# Designing a nanobody against ferrous iron transport protein A

The surface this nanobody covers on its target, bacterial ferrous iron transport protein A, has a helical part, a stretch of strand and the loops nearby. It mixes charged side chains with methionine, leucine and tyrosine. Nothing here is measured in an assay: all structures and effects on binding are a model's predictions.

Target sequence: MKSLKESKCGETVTVQKLLGEGALKRRIMDMGITKGTSVYIRKVAPLGDPVEITVRGYELSIRKGDAENILVG

Starting nanobody: EVQLVESGGGLVQPGGSLRLSCAASGGTSPIVMMGWFRQAPGKEREFVAAIILRYGYTAYADSVKGRFTISADNSKNTAYLQMNSLKPEDTAVYYCAKRSRDGKDDWGQGTLVTVSS

This is the structural model for those sequences.
């Protein structure tokens, strides 16, 4: 199982598990990134930071520190 | 019942400005994010802007960056979209949306913005 950080531009992945606790996990969930949600990778900046995604219609930018805590399949 | 009421749409000349408002009411789950989408005739609805209320974190579609600004007043459960340097290509019905902590999305009825001479 890989994280969102390792996902490639043009991929659609499904959230399998959120790592971390407290404020980090809350921030990720507030973006609509929860188990079972589909995430499209629009762009990946150099070194995997940030990752530009579309999730449930919203186009958001995820820093690698958050992205590496989102396991996908 | 959740209600989202958009206002501020209308007719404006190219280069002009409009400010849209969206007031959210009802619902039992706290609002975590509000956003704006738009749909031009014959086109698919597209993302415009979003704000995460707790953190003030904003995101914009590339086509509006530098021209549009999203903001919010959490005490009023209201999001705003300041639209400057408007172009004919911005003509669309603008929809407000919110996301609650329970993951539920709700949508407004839309407000028409027409940019034309």
């Amino acid at each position: 199982m890989k994280s969102l950080k390792e996902s490639k531009c043009g991929e659609t992945v499904t959230v399998q598990k959120l790592l971390g606790e407290g404020a980090l996990k809350r921030r990720i969930m507030d973006m609509g990134i929860t188990k079972g949600t589909s995430v499209y990778i629009r762009k990946v900046a150099p070194l995997g930071d940030p990752v530009e995604i579309t999730v449930r219609g919203y186009e958001l930018s995820i820093r690698k520190g958050d992205a590496e805590n989102i396991l996908v399949g | 019942e959740v209600q989202l009421v958009e206002s501020g749409g209308g007719l404006v000349q190219p280069g002009g400005s409009l400010r849209l408002s969206c007031a959210a009411s009802g619902g039992t789950s706290p609002i975590v994010m509000m956003g704006w989408f738009r749909q031009a005739p014959g086109k698919e609805r597209e993302f415009v802007a979003a704000i995460i209320l707790r953190y003030g974190y904003t995101a914009y579609a590339d086509s509006v960056k530098g021209r549009f600004t999203i903001s919010a007043d959490n005490s009023k459960n209201t999001a705003y979209l300041q639209m400057n340097s408007l172009k004919p290509e911005d003509t669309a019905v603008y929809y407000c949306a919110k996301r609650s902590r329970d993951g539920k999305d709700d949508w407004g009825q839309g407000t028409l913005v027409t940019v034309s001479s």

Residues are numbered sequentially along each chain, without an antibody numbering scheme. At the start, the binder's first two variable loops, CDR1 and CDR2, meet the target's helical residues R27, D30 and M31. These loops and the binder's framework also cover the target strand from Y58 to S61, while the third loop, CDR3, reaches target R56.

1. Q: Binder V32 in CDR1 rests against target D30, binder M34 has no steady contact, and binder I52 in CDR2 lies on target M31. What comes of combining V to T at position 32, M to W at position 34 and I to L at position 52?

A: Computed binding goes up, and this variant becomes the best design so far. T32 stays on target D30, W34 grazes target Y58, and L52 touches both target D30 and M31. Binder Y55 also gains a hydrogen bond to target D30. A closer fit against the helix may help, but no single substitution can take the credit.

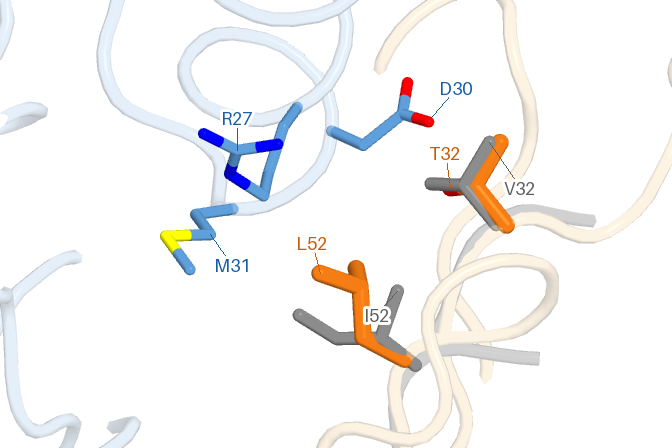
I to L at position 52 and V to T at position 32, with old side chains gray, new ones orange, and target R27, D30 and M31 blue. Here and below, any dashes link polar atoms that lie close in one sampled model; the text goes by what most predictions agree on, which may be fewer bonds.

2. Q: Binder S29, in CDR1, makes no lasting contact with the target. Does S to F at position 29 matter?

A: The variant is predicted to bind more tightly, and F29 is carried forward. The phenylalanine makes no lasting contact either, so the contacts do not explain the gain.

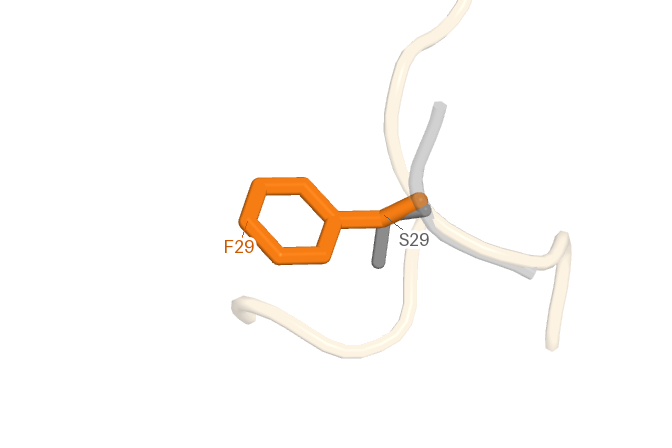
S to F at position 29, with no target residue near enough to draw.

3. Q: Binder A59 in CDR2 touches target L60. In CDR3, R99 hydrogen-bonds to the backbone of target M31 and lies against target Y58 and the like-charged R56, with which binder D105 forms a salt bridge. How do A to M at position 59, R to Y at position 99 and D to S at position 105 fare together?

A: They score far below the best design so far, and the binder cannot be placed reliably. Losing the salt bridge, losing arginine's hydrogen bond or crowding target L60 could each contribute.

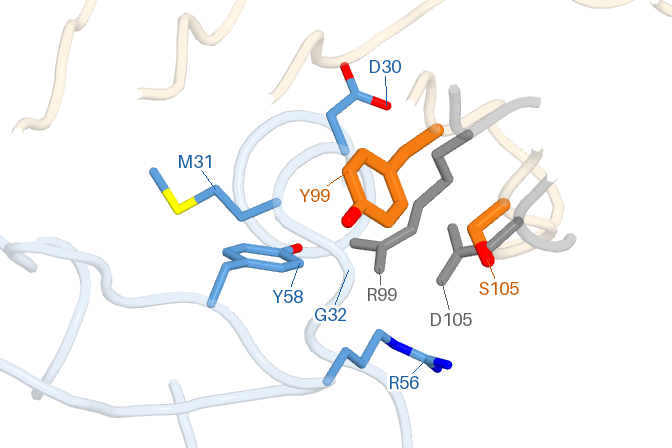
R to Y at position 99 and D to S at position 105, with target D30, M31, G32, R56 and Y58.

4. Q: Binder D102 sits in CDR3 without a steady partner on the target. What follows from D to N at position 102?

A: Computed binding goes down sharply, leaving no dependable binding mode. Contacts offer no explanation, though the negative charge may help organize this loop among its basic residues.

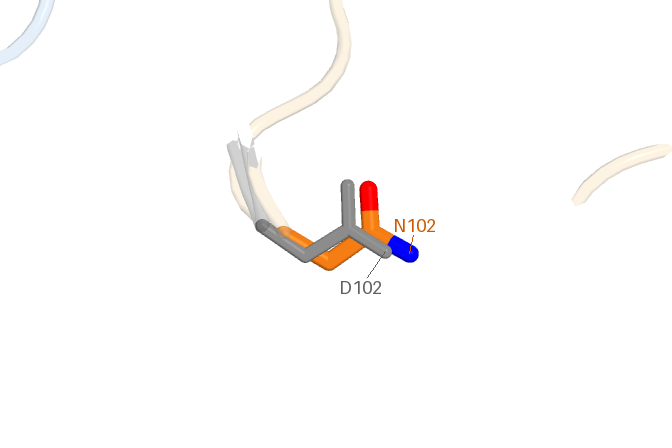
D to N at position 102, overlaid on the earlier pose, with no target residue within drawing range.

5. Q: Binder P30, in CDR1, has no regular contact with the target. What does P to S at position 30 do?

A: It is predicted to be very damaging. Serine finds no partner either, and the binder shifts on the target. Proline restricts the backbone, so it may hold CDR1 in a useful shape.

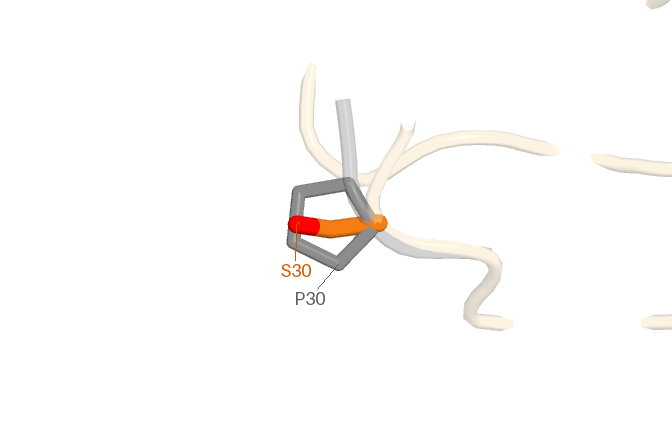
P to S at position 30, with the old binder overlaid on the variant's pose and no target residue nearby.

6. Q: Binder A97, at the base of CDR3, just brushes target Y58. How does A to V at position 97 turn out?

A: The variant is predicted to bind far more weakly, and its placement is uncertain. A branched side chain may not fit the space that alanine occupies.

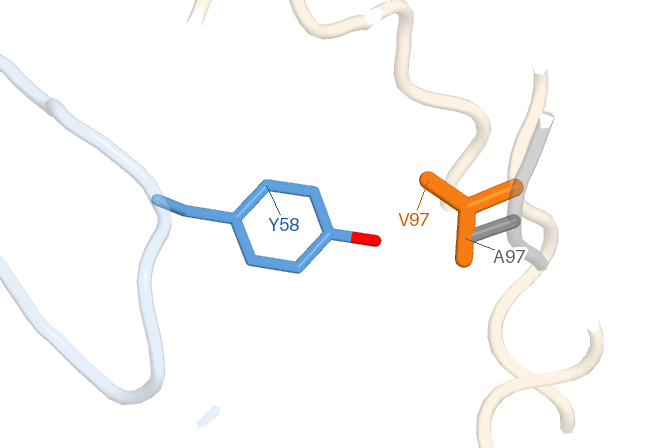
A to V at position 97, beside target Y58.

7. Q: Binder L52 lies on target M31, while target R56 is held by a hydrogen bond to the binder's G103 backbone and a salt bridge with its D105. What happens with L to R at position 52, G to D at position 103 and D to T at position 105?

A: The combination is computed to be highly unfavorable, with no trustworthy pose. A charge beside the methionine and removal of the existing salt bridge are both plausible causes, but they cannot be separated here.

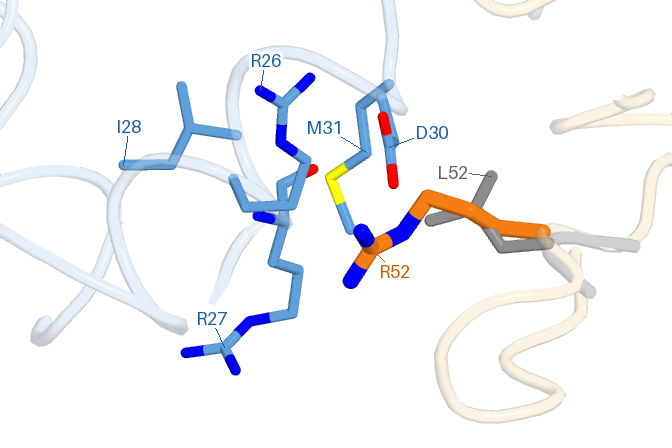
L to R at position 52, overlaid on the earlier pose near target R27, D30 and M31.

8. Q: Binder Y57 in CDR2 nestles against target M31 and L60 and hydrogen-bonds to the backbone of target S61. What is the effect of Y to L at position 57?

A: Computed binding goes down steeply, and no clear complex emerges. Leucine is hydrophobic but has neither a flat ring nor a hydroxyl, which suggests that nonpolar bulk alone is not enough here.

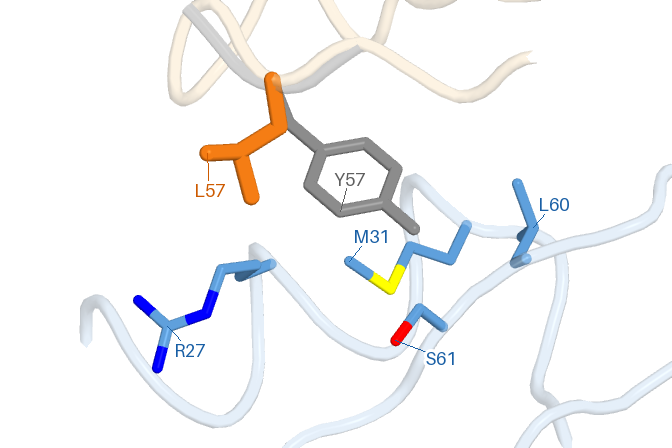
Y to L at position 57, overlaid on the earlier pose with target R27, M31, L60 and S61.

9. Q: Binder L52 contacts target M31, whereas D102 and K104 in CDR3 have no steady partners. What about L to N at position 52, D to N at position 102 and K to N at position 104?

A: This variant scores far below the best design so far and has no reliable placement. The substitution at position 102 is predicted to be damaging alone in variant 4, so it may suffice, and the other two cannot be judged.

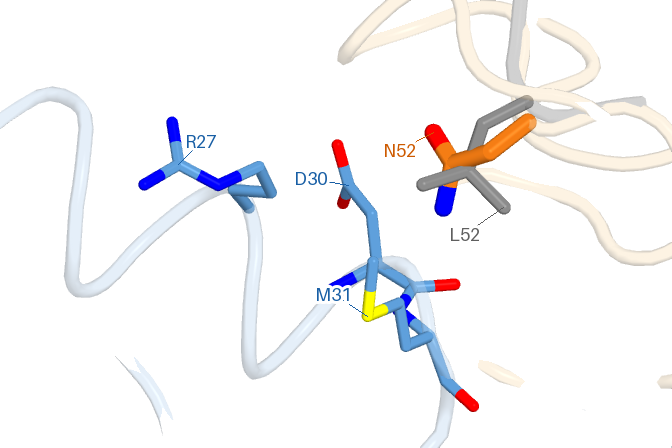
L to N at position 52, overlaid on the earlier pose with target R27, D30 and M31.

10. Q: Binder L53, in CDR2, does not consistently touch the target. Where does L to T at position 53 lead?

A: It is predicted to be advantageous, and T53 joins the best design so far. Threonine makes no steady contact, and binder Y55 loses its hydrogen bond and packing with target D30. The contacts leave the gain unexplained, but they suggest that this hydrogen bond is dispensable.

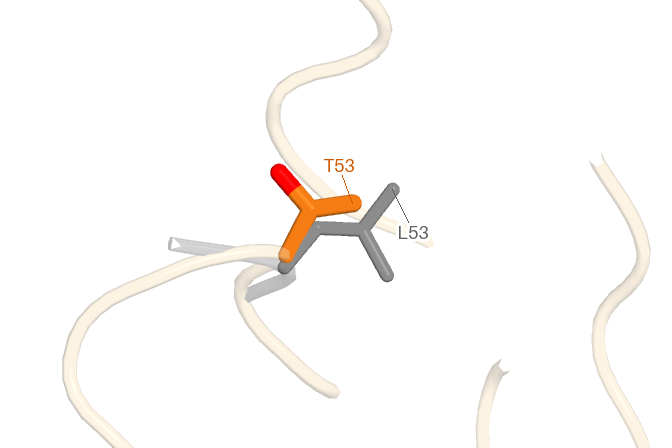
L to T at position 53, with no target residue close enough to show.

11. Q: Binder Y55, in CDR2, leans on target R27. How does the design respond to Y to R at position 55?

A: It is predicted to bind much more weakly, with no well-defined pose. An aromatic ring can lie along an arginine, whereas another positive charge would probably be repelled by target R26 and R27.

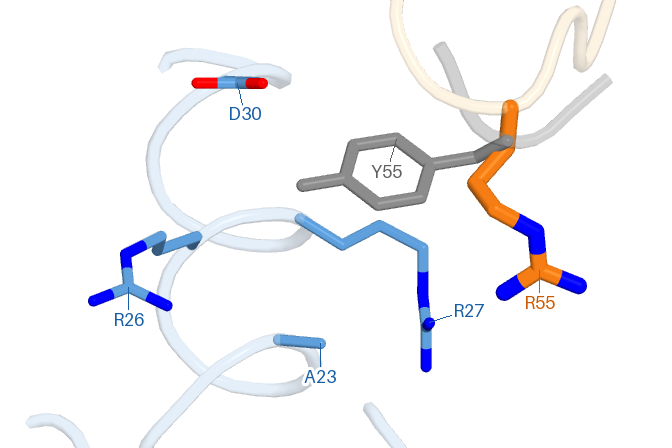
Y to R at position 55, overlaid on the earlier pose with target A23, R26, R27 and D30.

12. Q: Binder T32 touches target D30, binder Y55 touches target R27, and the binder's G103 backbone bonds to target R56. What results from T to I at position 32, Y to I at position 55 and G to Y at position 103?

A: Computed binding goes down a long way. The binder shifts, neither isoleucine holds a contact, and Y103 meets target E68. Binder M33, Y57 and R99 lose their packing against target M31, L60 and R56, respectively. The bulky new tyrosine or the missing ring at position 55 might drive this rearrangement.

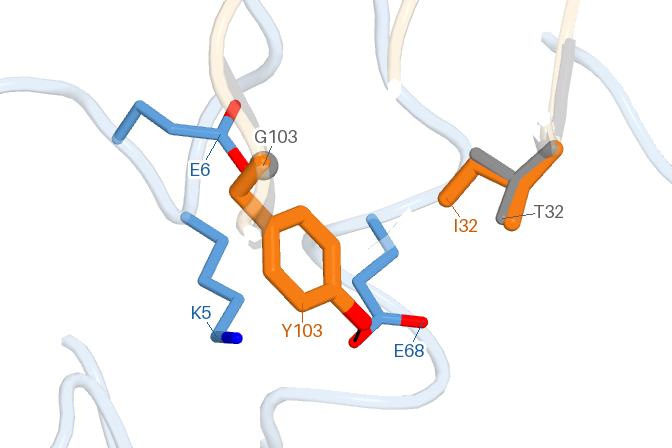
G to Y at position 103 and T to I at position 32, with the old binder overlaid on the variant's pose near target K5, E6 and E68.

13. Q: Binder Y57 spans target M31, L60 and the S61 backbone. What does a small hydroxyl-bearing residue do there, with Y to S at position 57?

A: The substitution is computed to be strongly unfavorable. Serine keeps no steady contact with the target, probably because it is too short to reach tyrosine's partners.

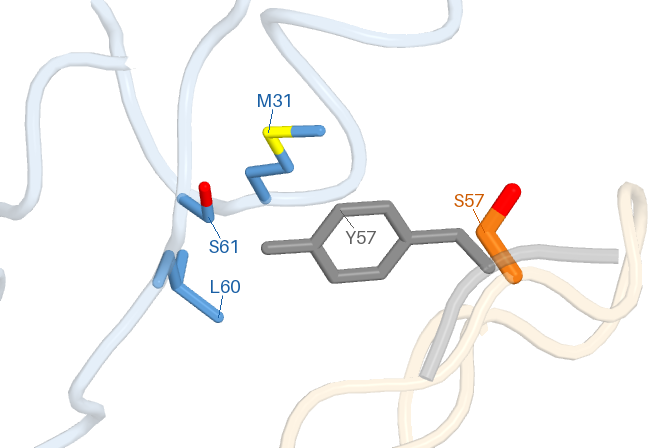
Y to S at position 57, with target M31, L60 and S61.

14. Q: And a long, charged residue facing the same target M31, L60 and S61, with Y to R at position 57?

A: The variant scores far below the best design so far, and its docking is uncertain. Taken with leucine and serine, this suggests that the site favors tyrosine's combination of ring packing and a well-placed hydrogen bond.

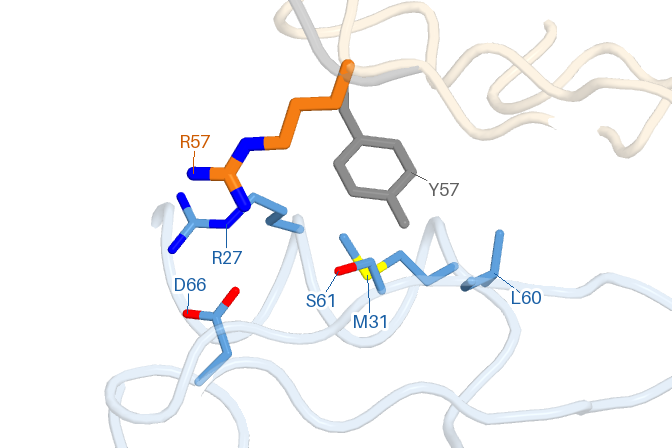
Y to R at position 57, overlaid on the earlier pose with target R27, M31, L60, S61 and D66.

15. Q: The ring of binder Y55 rests on target R27. How does an uncharged replacement fare, with Y to L at position 55?

A: It is predicted to be severely damaging, and no convincing pose remains. Charge repulsion therefore cannot explain every loss at this position. The replacements tried all lack an aromatic face, which may be what target R27 favors.

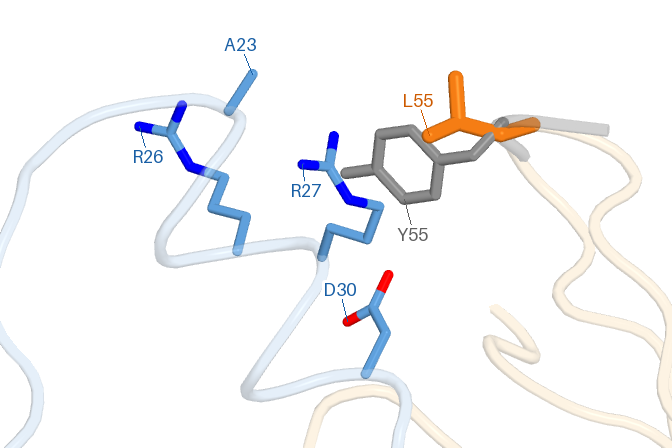
Y to L at position 55, overlaid on the earlier pose with target A23, R26, R27 and D30.

16. Q: Binder T32 sits against target D30. What happens when T to V at position 32 restores the starting residue?

A: Computed binding is about unchanged, and T32 stays. The similarly shaped valine touches target D30 too, so the hydroxyl seems unimportant. The gain in variant 1 therefore probably owes more to W34, L52 or both.

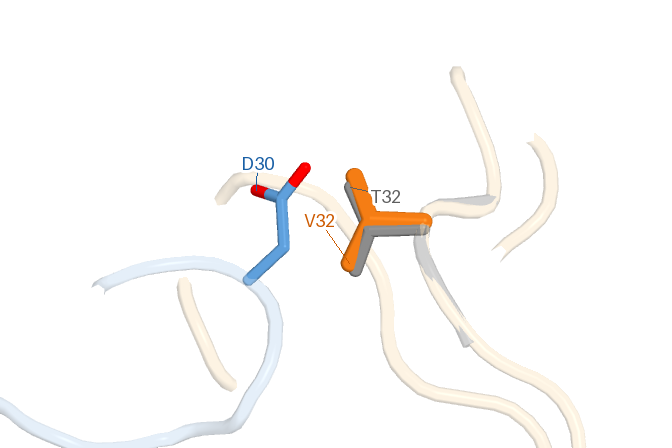
T to V at position 32, beside target D30.

17. Q: Binder A59 lies against target L60. What does a larger hydrophobic residue bring, with A to V at position 59?

A: The variant is predicted to bind far more weakly and cannot be positioned with confidence. There may be room for only a methyl group here, which would also fit the result of variant 3, with its methionine.

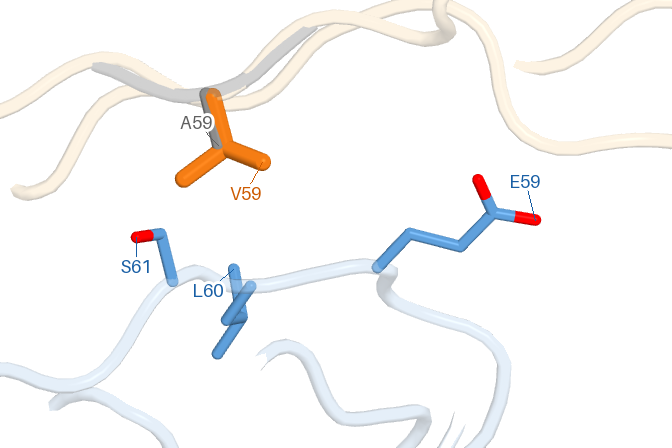
A to V at position 59, overlaid on the earlier pose with target E59, L60 and S61.

18. Q: Binder G103 hydrogen-bonds to target R56 through its backbone. What comes of G to S at position 103?

A: It is predicted to be tolerated, scoring about level with the best design so far, and G103 is retained. Serine keeps the backbone bond and adds a side-chain hydrogen bond to target R56. Such a bond may gain little because it competes with water.

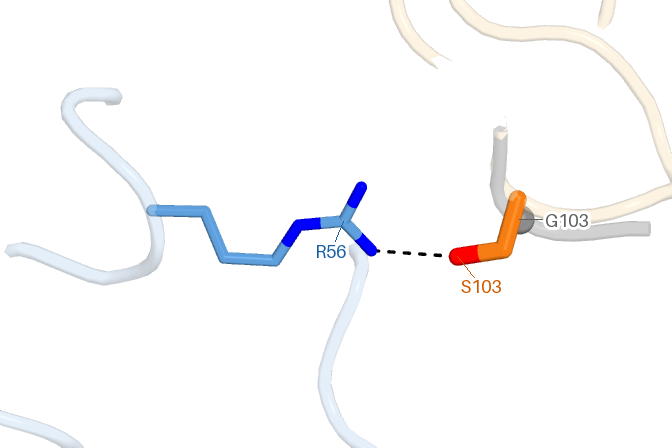
G to S at position 103, beside target R56.

The best design overall is variant 10, whose computed binding is far above that of the start. It carries S to F at position 29, V to T at position 32, M to W at position 34, I to L at position 52 and L to T at position 53, and its interface is predicted with confidence.

Final nanobody: EVQLVESGGGLVQPGGSLRLSCAASGGTFPITMWGWFRQAPGKEREFVAAILTRYGYTAYADSVKGRFTISADNSKNTAYLQMNSLKPEDTAVYYCAKRSRDGKDDWGQGTLVTVSS

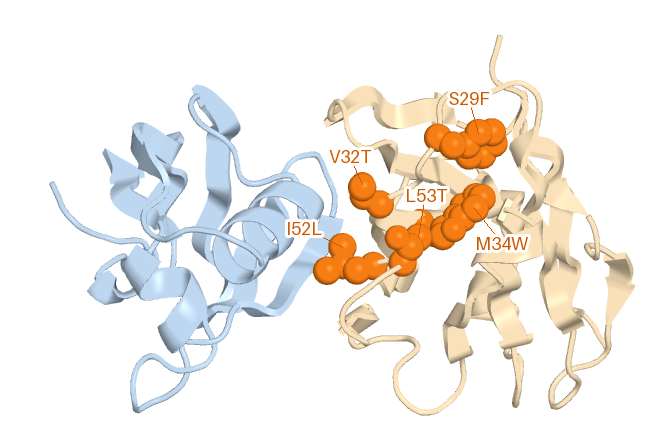
The final complex, with the target pale blue, the binder pale orange and side chains that differ from the start as orange spheres.

Against this target, the predictions favor a CDR2 with tyrosine at position 57, covering target M31 and L60 and bonding to the S61 backbone, and tyrosine at position 55 along target R27. Leucine at position 52 appears to suit target M31, though it is never changed alone. Small alanines are favored at binder positions 59 and 97, beside target L60 and Y58.

In the modelled complex, binder M33, F37, F47 and A50 surround target Y58, and binder D62 pairs with target K43, although no variant tests these residues. Target R56 meets binder R99, D105 and the backbone at position 103, where glycine or serine serves. R99 and D105 are changed only alongside other residues, so their individual worth is uncertain.

The predictions disfavor replacing either of those tyrosines, enlarging the alanines at positions 59 and 97, or giving up binder P30 or D102. They also favor binder F29 and T53, so a loop position without a steady target contact should not be assumed to be neutral.